# Editing an antibody Fv against a DUF2188 protein

The target is a DUF2188 domain-containing protein from Burkholderiaceae.

Target sequence: MTTIYFVKTGAHYLCPGEDGDVGITPSIEEAGHFLSYEEAERAAREHADPGYQIITTILEQGPLGKA

Starting Fv, with its heavy chain (HC) and light chain (LC) each numbered sequentially: VH: QVQLVQSGAEVKKPGSSVKVSCKASGGTLSNSAISWVRQAPGQGLEWMGWIIAINGKTNYAQKFQGRVIITADESSNTAYMELNSLKSEDTAVYYCAKGPSINFGGRPYYYLRVLDIWGQGTMVTVSS VL: DIVLTQTPLSLPVSLGDQASISCRSSQSLVNSFGRTNLHWYLQKPGQSPKLLIYKVSRRASGVPDRFSGSGSGTDFTLKISRVEAEDLGVYFCSQVGKGGLHTFGAGTKLELK

Modelled complex:
Amino acid sequence: MTTIYFVKTGAHYLCPGEDGDVGITPSIEEAGHFLSYEEAERAAREHADPGYQIITTILEQGPLGKA
Amino acid sequence: QVQLVQSGAEVKKPGSSVKVSCKASGGTLSNSAISWVRQAPGQGLEWMGWIIAINGKTNYAQKFQGRVIITADESSNTAYMELNSLKSEDTAVYYCAKGPSINFGGRPYYYLRVLDIWGQGTMVTVSS
Amino acid sequence: DIVLTQTPLSLPVSLGDQASISCRSSQSLVNSFGRTNLHWYLQKPGQSPKLLIYKVSRRASGVPDRFSGSGSGTDFTLKISRVEAEDLGVYFCSQVGKGGLHTFGAGTKLELK
């Protein structure tokens, strides 16, 4: 059971970008996840627009592919 | 907070080489991309290149390609810049500077677009 | 190659004045993600450069709100609403392009009249 975090900025999520930049994607499946709240918050302050959200999810207990 | 401490001033003759060190304290360089920037007396800033400390990948400004070697030693938490075939126009203060890193899924991703922490600078004087 | 042109090169002021520094790029600085990696650094006399503003308008940690950045595309401005003695020094704009390559403007010296 692993708690992971995403940074949501508007309708997008922070992700690895190109050429040493931080990108954004509308797809949570392509989003970059963080292993701590502190890392997610720091990234959000530096790369997301004001009003960002930190989305918390649990990786090992609820596979997204199974209903 | 991370601090970058550089080696002391050097006086060199034309044709020789210099190697400047940049040691991090209060954090690790392995999660960072480190750039070297120089400033000739009374002049502006000139970016020389960067290194990603953990894997040794580098990129150099075209002007310095073939003369500059940037390295990092993870065990000593130190980056180095070596400039070869020195000329009088290489007289400058040499700075190391780092950008922040982001860990996606526990893997560092090196943000190369800003330099938020700077070393104190190392004066290198090239004179005959 | 991208060229950054700063104006003025020297800006004499009195303490308490408003100051405005321009940075113009030879090409648009908007990247493929719609982001603009245009930054401002302050180098005080005898010191290393220090990050002041990043991504056009975002203040670095500890930077007072009298500093503001604005602009888009090719034209960018740094403003100081009321100059204090600690603000004196040389201001550099910079851009970062493909491959993480940095370019700096020539600098603007903010100095007392």

All structures and binding outcomes here are computed predictions, not measurements.

Design 1. The edits are HC N103D + HC Y110W + LC R35L. HC N103 hydrogen-bonds to target E39, HC Y110 grazes target G20, and LC R35 bonds to the backbone of target V22. With these edits in place, predicted binding is far weaker than for the starting design, which remains the template for editing. No reliable pose emerges. One possible cause is repulsion between the new aspartate and target E39.

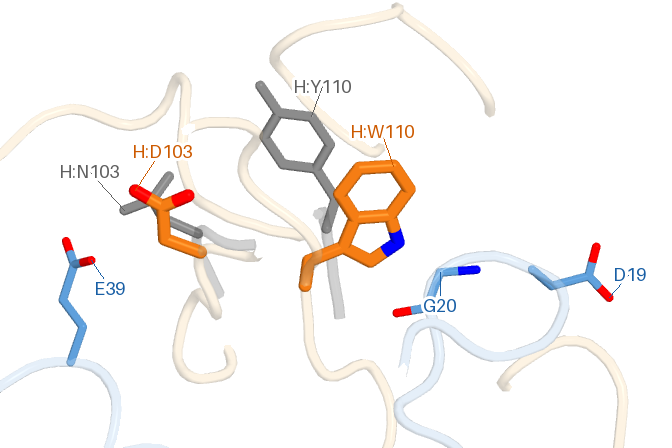
HC N103D + HC Y110W near target D19, G20 and E39, with old side chains gray, new ones orange and target residues blue. The close-ups each come from a single predicted structure, whose polar contacts are dashed; the description keeps to bonds found in a majority of the models.

Design 2. LC F33T + LC N37K changes a ring lying against target G17 and G23 and an amide bonded to target D21. Under this variant, interaction is predicted to be strongly disfavored. The binder's placement is uncertain. Threonine may cover the glycines poorly, and lysine, despite its complementary charge, may be too long.

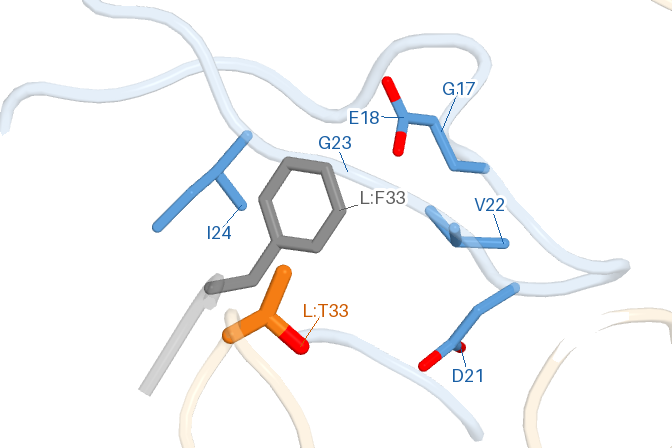
LC F33T beside target G17, D21 and G23.

Design 3. Next comes HC F104Q + HC G106I + HC Y111N + HC L112T. HC F104 nestles against target C15, P16, G32 and F34, and HC Y111 against target D21, V22 and H47. HC G106 skims target L35, while HC L112 pairs backbones with target G20. According to the prediction, these edits make the binder much worse at holding the target. No dependable complex forms, plausibly because polar side chains cannot replace the nonpolar contact of two rings.

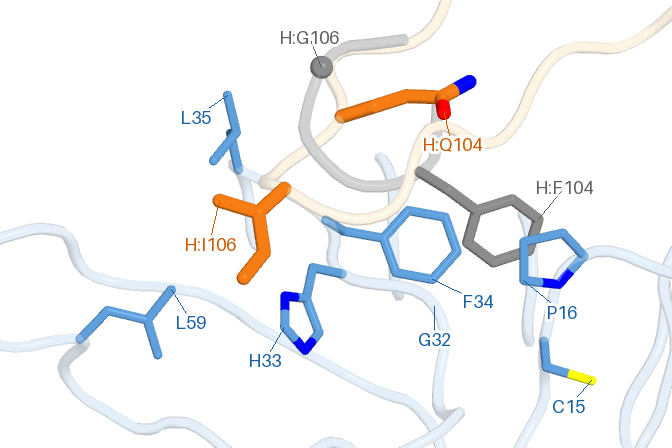
HC F104Q + HC G106I near target C15, P16, F34 and L35.

Design 4. This design combines HC N103T + HC G105Y + HC Y109F + LC F33Y. HC N103 bonds to target E39, and HC G105 pairs backbones with target H33. HC Y109 contacts target P16, G20 and D21, bonding to the target backbone at G17 and D21. LC F33 covers target G17 and G23. According to the prediction, this variant binds far better, and it becomes the template. HC Y105 keeps the backbone bond and lays its ring against target H33 and L35. LC Y33 adds contact with target D21 and I24 and bonds to the backbone of target E18. HC F109 loses its hydrogen bonds but reaches target V22, HC T103 brushes target H33 and F34, and HC R107 now meets target P16. Broader aromatic contact probably helps, though no single edit can take the credit.

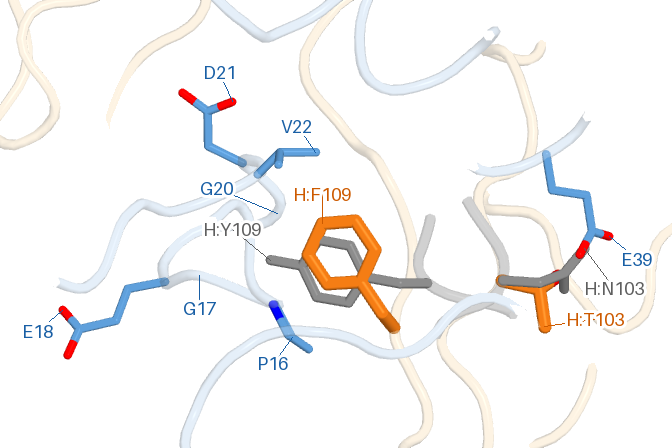
HC Y109F + HC N103T with target P16, G20, D21, V22 and E39.

Design 5. The edits are HC P100I + HC F104V + HC R113Y + LC R58P. HC P100 grazes target E46, and HC F104 sits against target P16 and F34. HC R113 bonds to target D19's backbone and forms a salt bridge with target D21. LC R58 bonds to the target backbone at R45, E46 and A48. With these changes, affinity is expected to fall sharply. The pose is unresolved, perhaps because valine fills less space and both arginines' hydrogen-bond donors are gone.

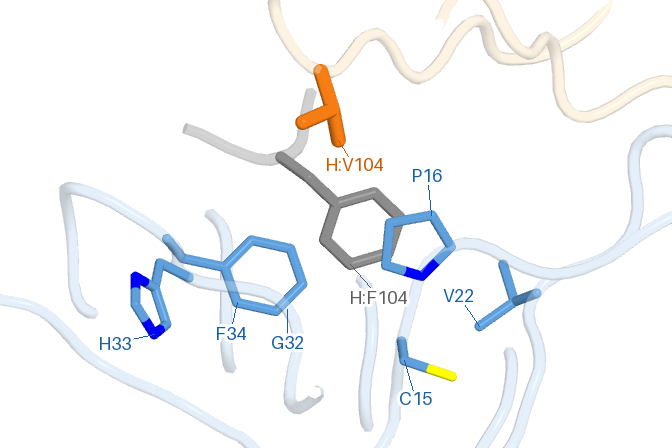
HC F104V laid onto the template's pose, near target C15, P16, G32 and F34.

Design 6. HC P100L + HC L112F alters the proline at the edge of target E46 and the leucine paired with target G20. With both in place, modelled binding is far weaker than for the template. HC F112 keeps the backbone bond and adds contact with target D19, while HC R113 trades contact with target G20 for a salt bridge to target D19. These modest shifts do not explain the large drop.

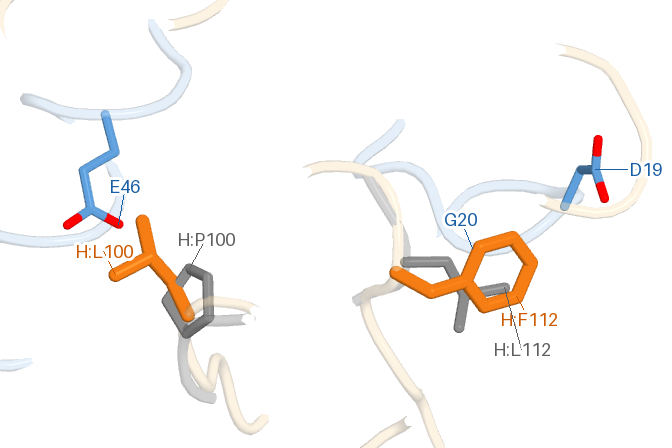
HC L112F + HC P100L near target D19, G20 and E46.

Design 7. In HC I52N + HC Y105S + HC F109H, the old isoleucine has no steady contact, the tyrosine leans on target H33 and L35, and the phenylalanine covers target P16 and G20 to V22. Under this variant, interaction is expected to be heavily disfavored. No trustworthy pose results, possibly because serine and histidine offer less nonpolar surface.

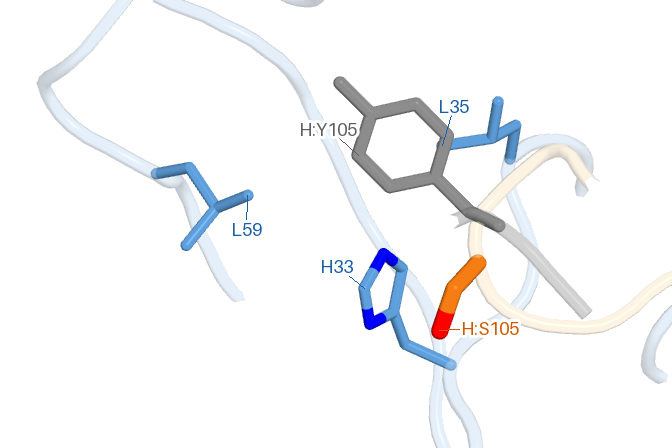
HC Y105S beside target H33, L35 and L59.

Design 8. Here the edits are HC Y105Q + LC N31R + LC R35K. HC Y105 rests on target H33 and L35. LC N31 hydrogen-bonds to target D21, while LC R35 forms a salt bridge with it and bonds to the target backbone at V22 and H47. The prediction makes this binder much worse at holding the target. Its position is unclear, but a lost ring or crowding around target D21 could contribute.

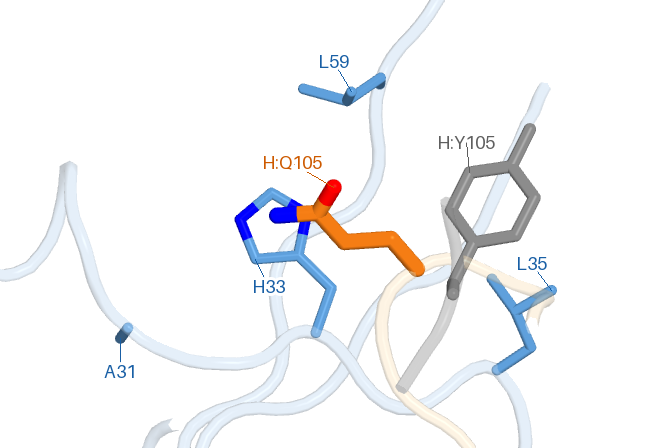
HC Y105Q near target A31, H33 and L35.

Design 9. LC R35N + LC N37H changes two partners of target D21, one salt-bridged and one hydrogen-bonded. According to the prediction, this variant binds better than the template, and it takes over that role. Both new residues hydrogen-bond to target D21. LC H37 also presses against it, and LC N35 keeps the bond to target V22's backbone. Compact, well-placed donors may matter more here than positive charge.

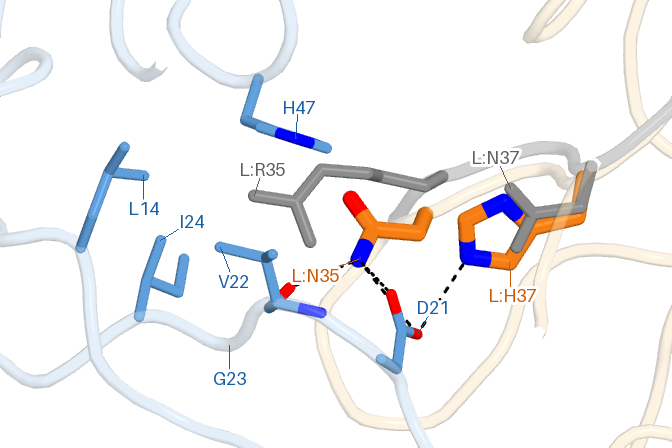
LC R35N + LC N37H with target D21, V22 and H47.

Design 10. HC I102T + HC F109S replaces an isoleucine lightly touching target V22, F34, A43 and H47 and a ring covering target P16, G20 and D21. Given these edits, predicted affinity drops steeply. HC T102 only brushes target A43 and E46, and HC S109 just reaches target G20. HC L112 also loses its backbone bond to target G20, suggesting that the original side chains help seat the surrounding loop.

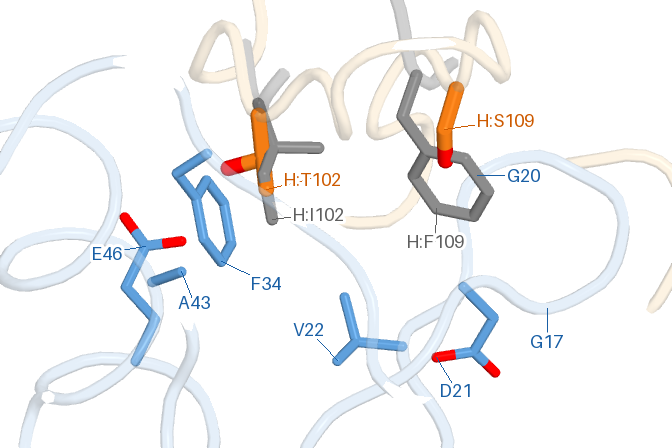
HC F109S + HC I102T near target G20, D21, V22 and A43.

Design 11. The edits are HC T103N + HC F104M + HC F109S + HC R113T. In the current template, HC T103 bonds to target E39, both rings touch target P16, and HC R113 engages target D19 and D21. With this set in place, computed binding is far weaker. The binder finds no settled position, and removing both rings from the target proline is a plausible reason.

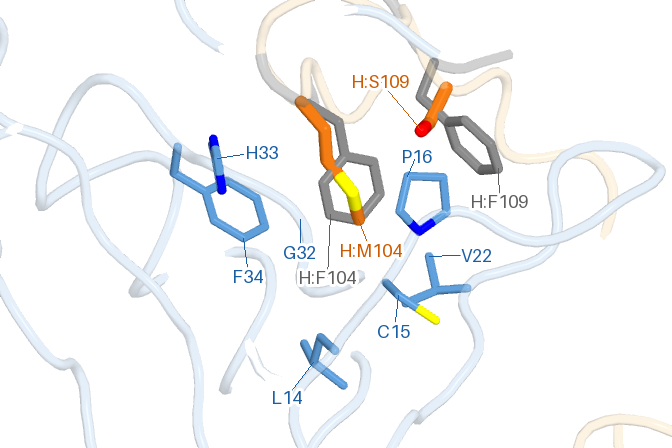
HC F104M + HC F109S with target C15, P16, V22 and F34.

Design 12. HC A53P + HC I54N + HC S101D changes two CDR-H2 residues without steady target contacts and a serine that grazes target R42. Under this variant, interaction is predicted to be favored, so it becomes the template. None of the new residues touches the target consistently, so contacts do not explain the gain. An effect on loop shape is possible.

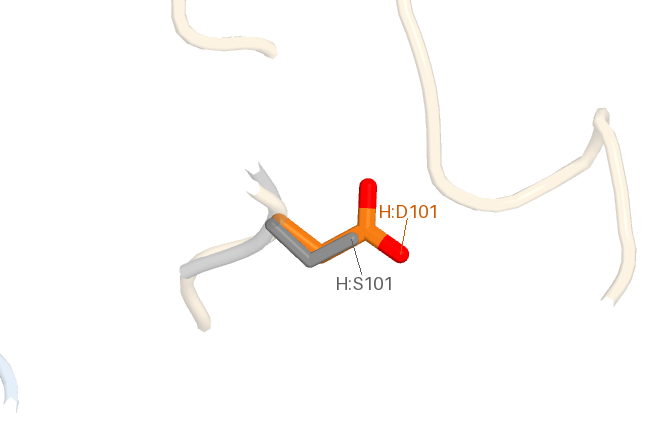
HC S101D, with no target residue close enough to be drawn.

Design 13. In HC L112I + LC Y33I, the old leucine pairs with target G20, while the tyrosine covers target G17, D21 and G23 and bonds to target E18's backbone. According to the prediction, these edits make the binder worse at holding the target. HC I112 preserves the backbone pairing, but LC I33 touches only target D21. Among other shifts, HC T103 loses its bond to target E39. A branched side chain probably fits the target glycines less well than a flat ring.

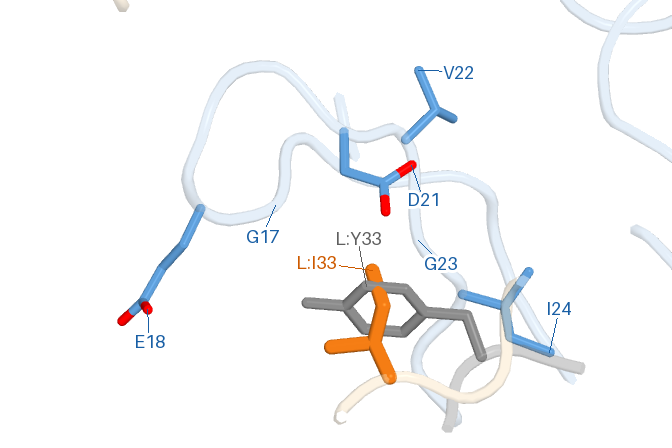
LC Y33I beside target G17, E18, D21 and G23.

Design 14. This design carries HC D101P + HC I102T + HC F104M + HC R113S. HC D101 has no steady contact, and HC I102 skims target V22, A43 and H47. HC F104 meets target C15, P16, V22, G32 and F34, and HC R113 holds target D19 and D21. The variant is predicted to bind far worse than the template. HC M104 keeps the ring's neighbors, but HC S113 merely grazes target G20, and bonds to target E39 and A31 disappear. Lost hydrogen bonds may contribute, as may methionine's flexibility.

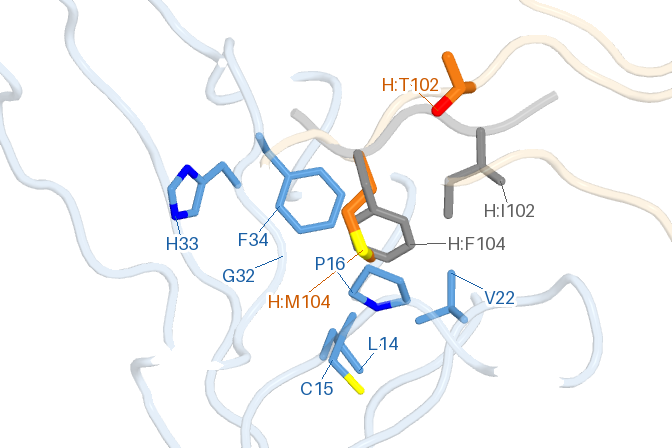
HC F104M + HC I102T near target C15, P16, V22 and F34.

Design 15. HC F104T + HC L112S + LC N35Y changes the ring against target P16 and F34, the leucine on target G20, and the amide bonded to target D21 and V22. With these substitutions, affinity is expected to decrease greatly. No clear pose emerges. The smaller side chains may leave gaps, while tyrosine may crowd target D21.

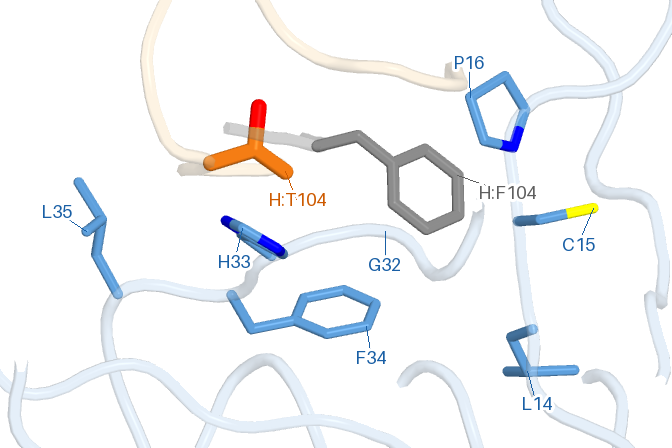
HC F104T with target C15, P16, G32 and F34.

The best overall is design 12, predicted to bind far better than the start, with a confidently modelled interface. It carries the edits from designs 4, 9 and 12.

Final sequence: VH: QVQLVQSGAEVKKPGSSVKVSCKASGGTLSNSAISWVRQAPGQGLEWMGWIIPNNGKTNYAQKFQGRVIITADESSNTAYMELNSLKSEDTAVYYCAKGPDITFYGRPFYYLRVLDIWGQGTMVTVSS VL: DIVLTQTPLSLPVSLGDQASISCRSSQSLVNSYGNTHLHWYLQKPGQSPKLLIYKVSRRASGVPDRFSGSGSGTDFTLKISRVEAEDLGVYFCSQVGKGGLHTFGAGTKLELK

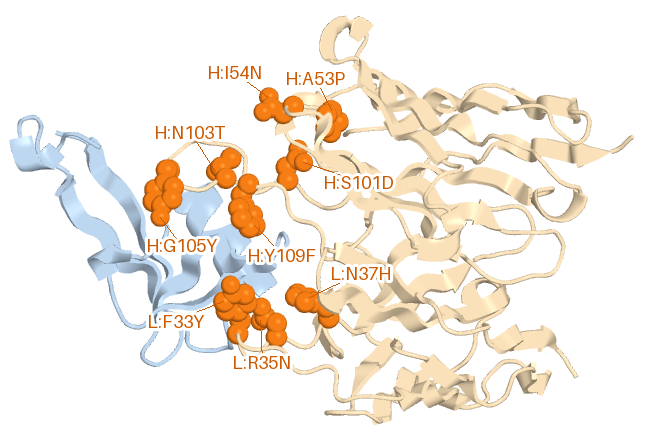
The final complex, with the target pale blue, the binder pale orange and side chains that differ from the start as orange spheres.

What does this target want? The predictions favor aromatic rings over its proline and glycines, where little side-chain bulk stands in their way. HC F104, HC Y105 and HC F109 gather around target P16, and LC Y33 covers target G17 and G23. Another ring, HC Y111, meets target V22 and H47.

They also favor compact hydrogen-bond donors around target D21, supplied by LC N31, LC N35 and LC H37, and a small neutral partner, HC T103, for target E39. The target's exposed backbone offers further anchors: HC Y105 and HC L112 pair with it at H33 and G20, while the arginines HC R113 and LC R58 reach it at D19 and around E46.

The predictions argue against swapping the rings for smaller or more polar residues, removing those arginines, putting an acid beside target E39, or replacing the compact donors with long or bulky side chains. Because every design combines edits, these preferences are inferred from groups of changes.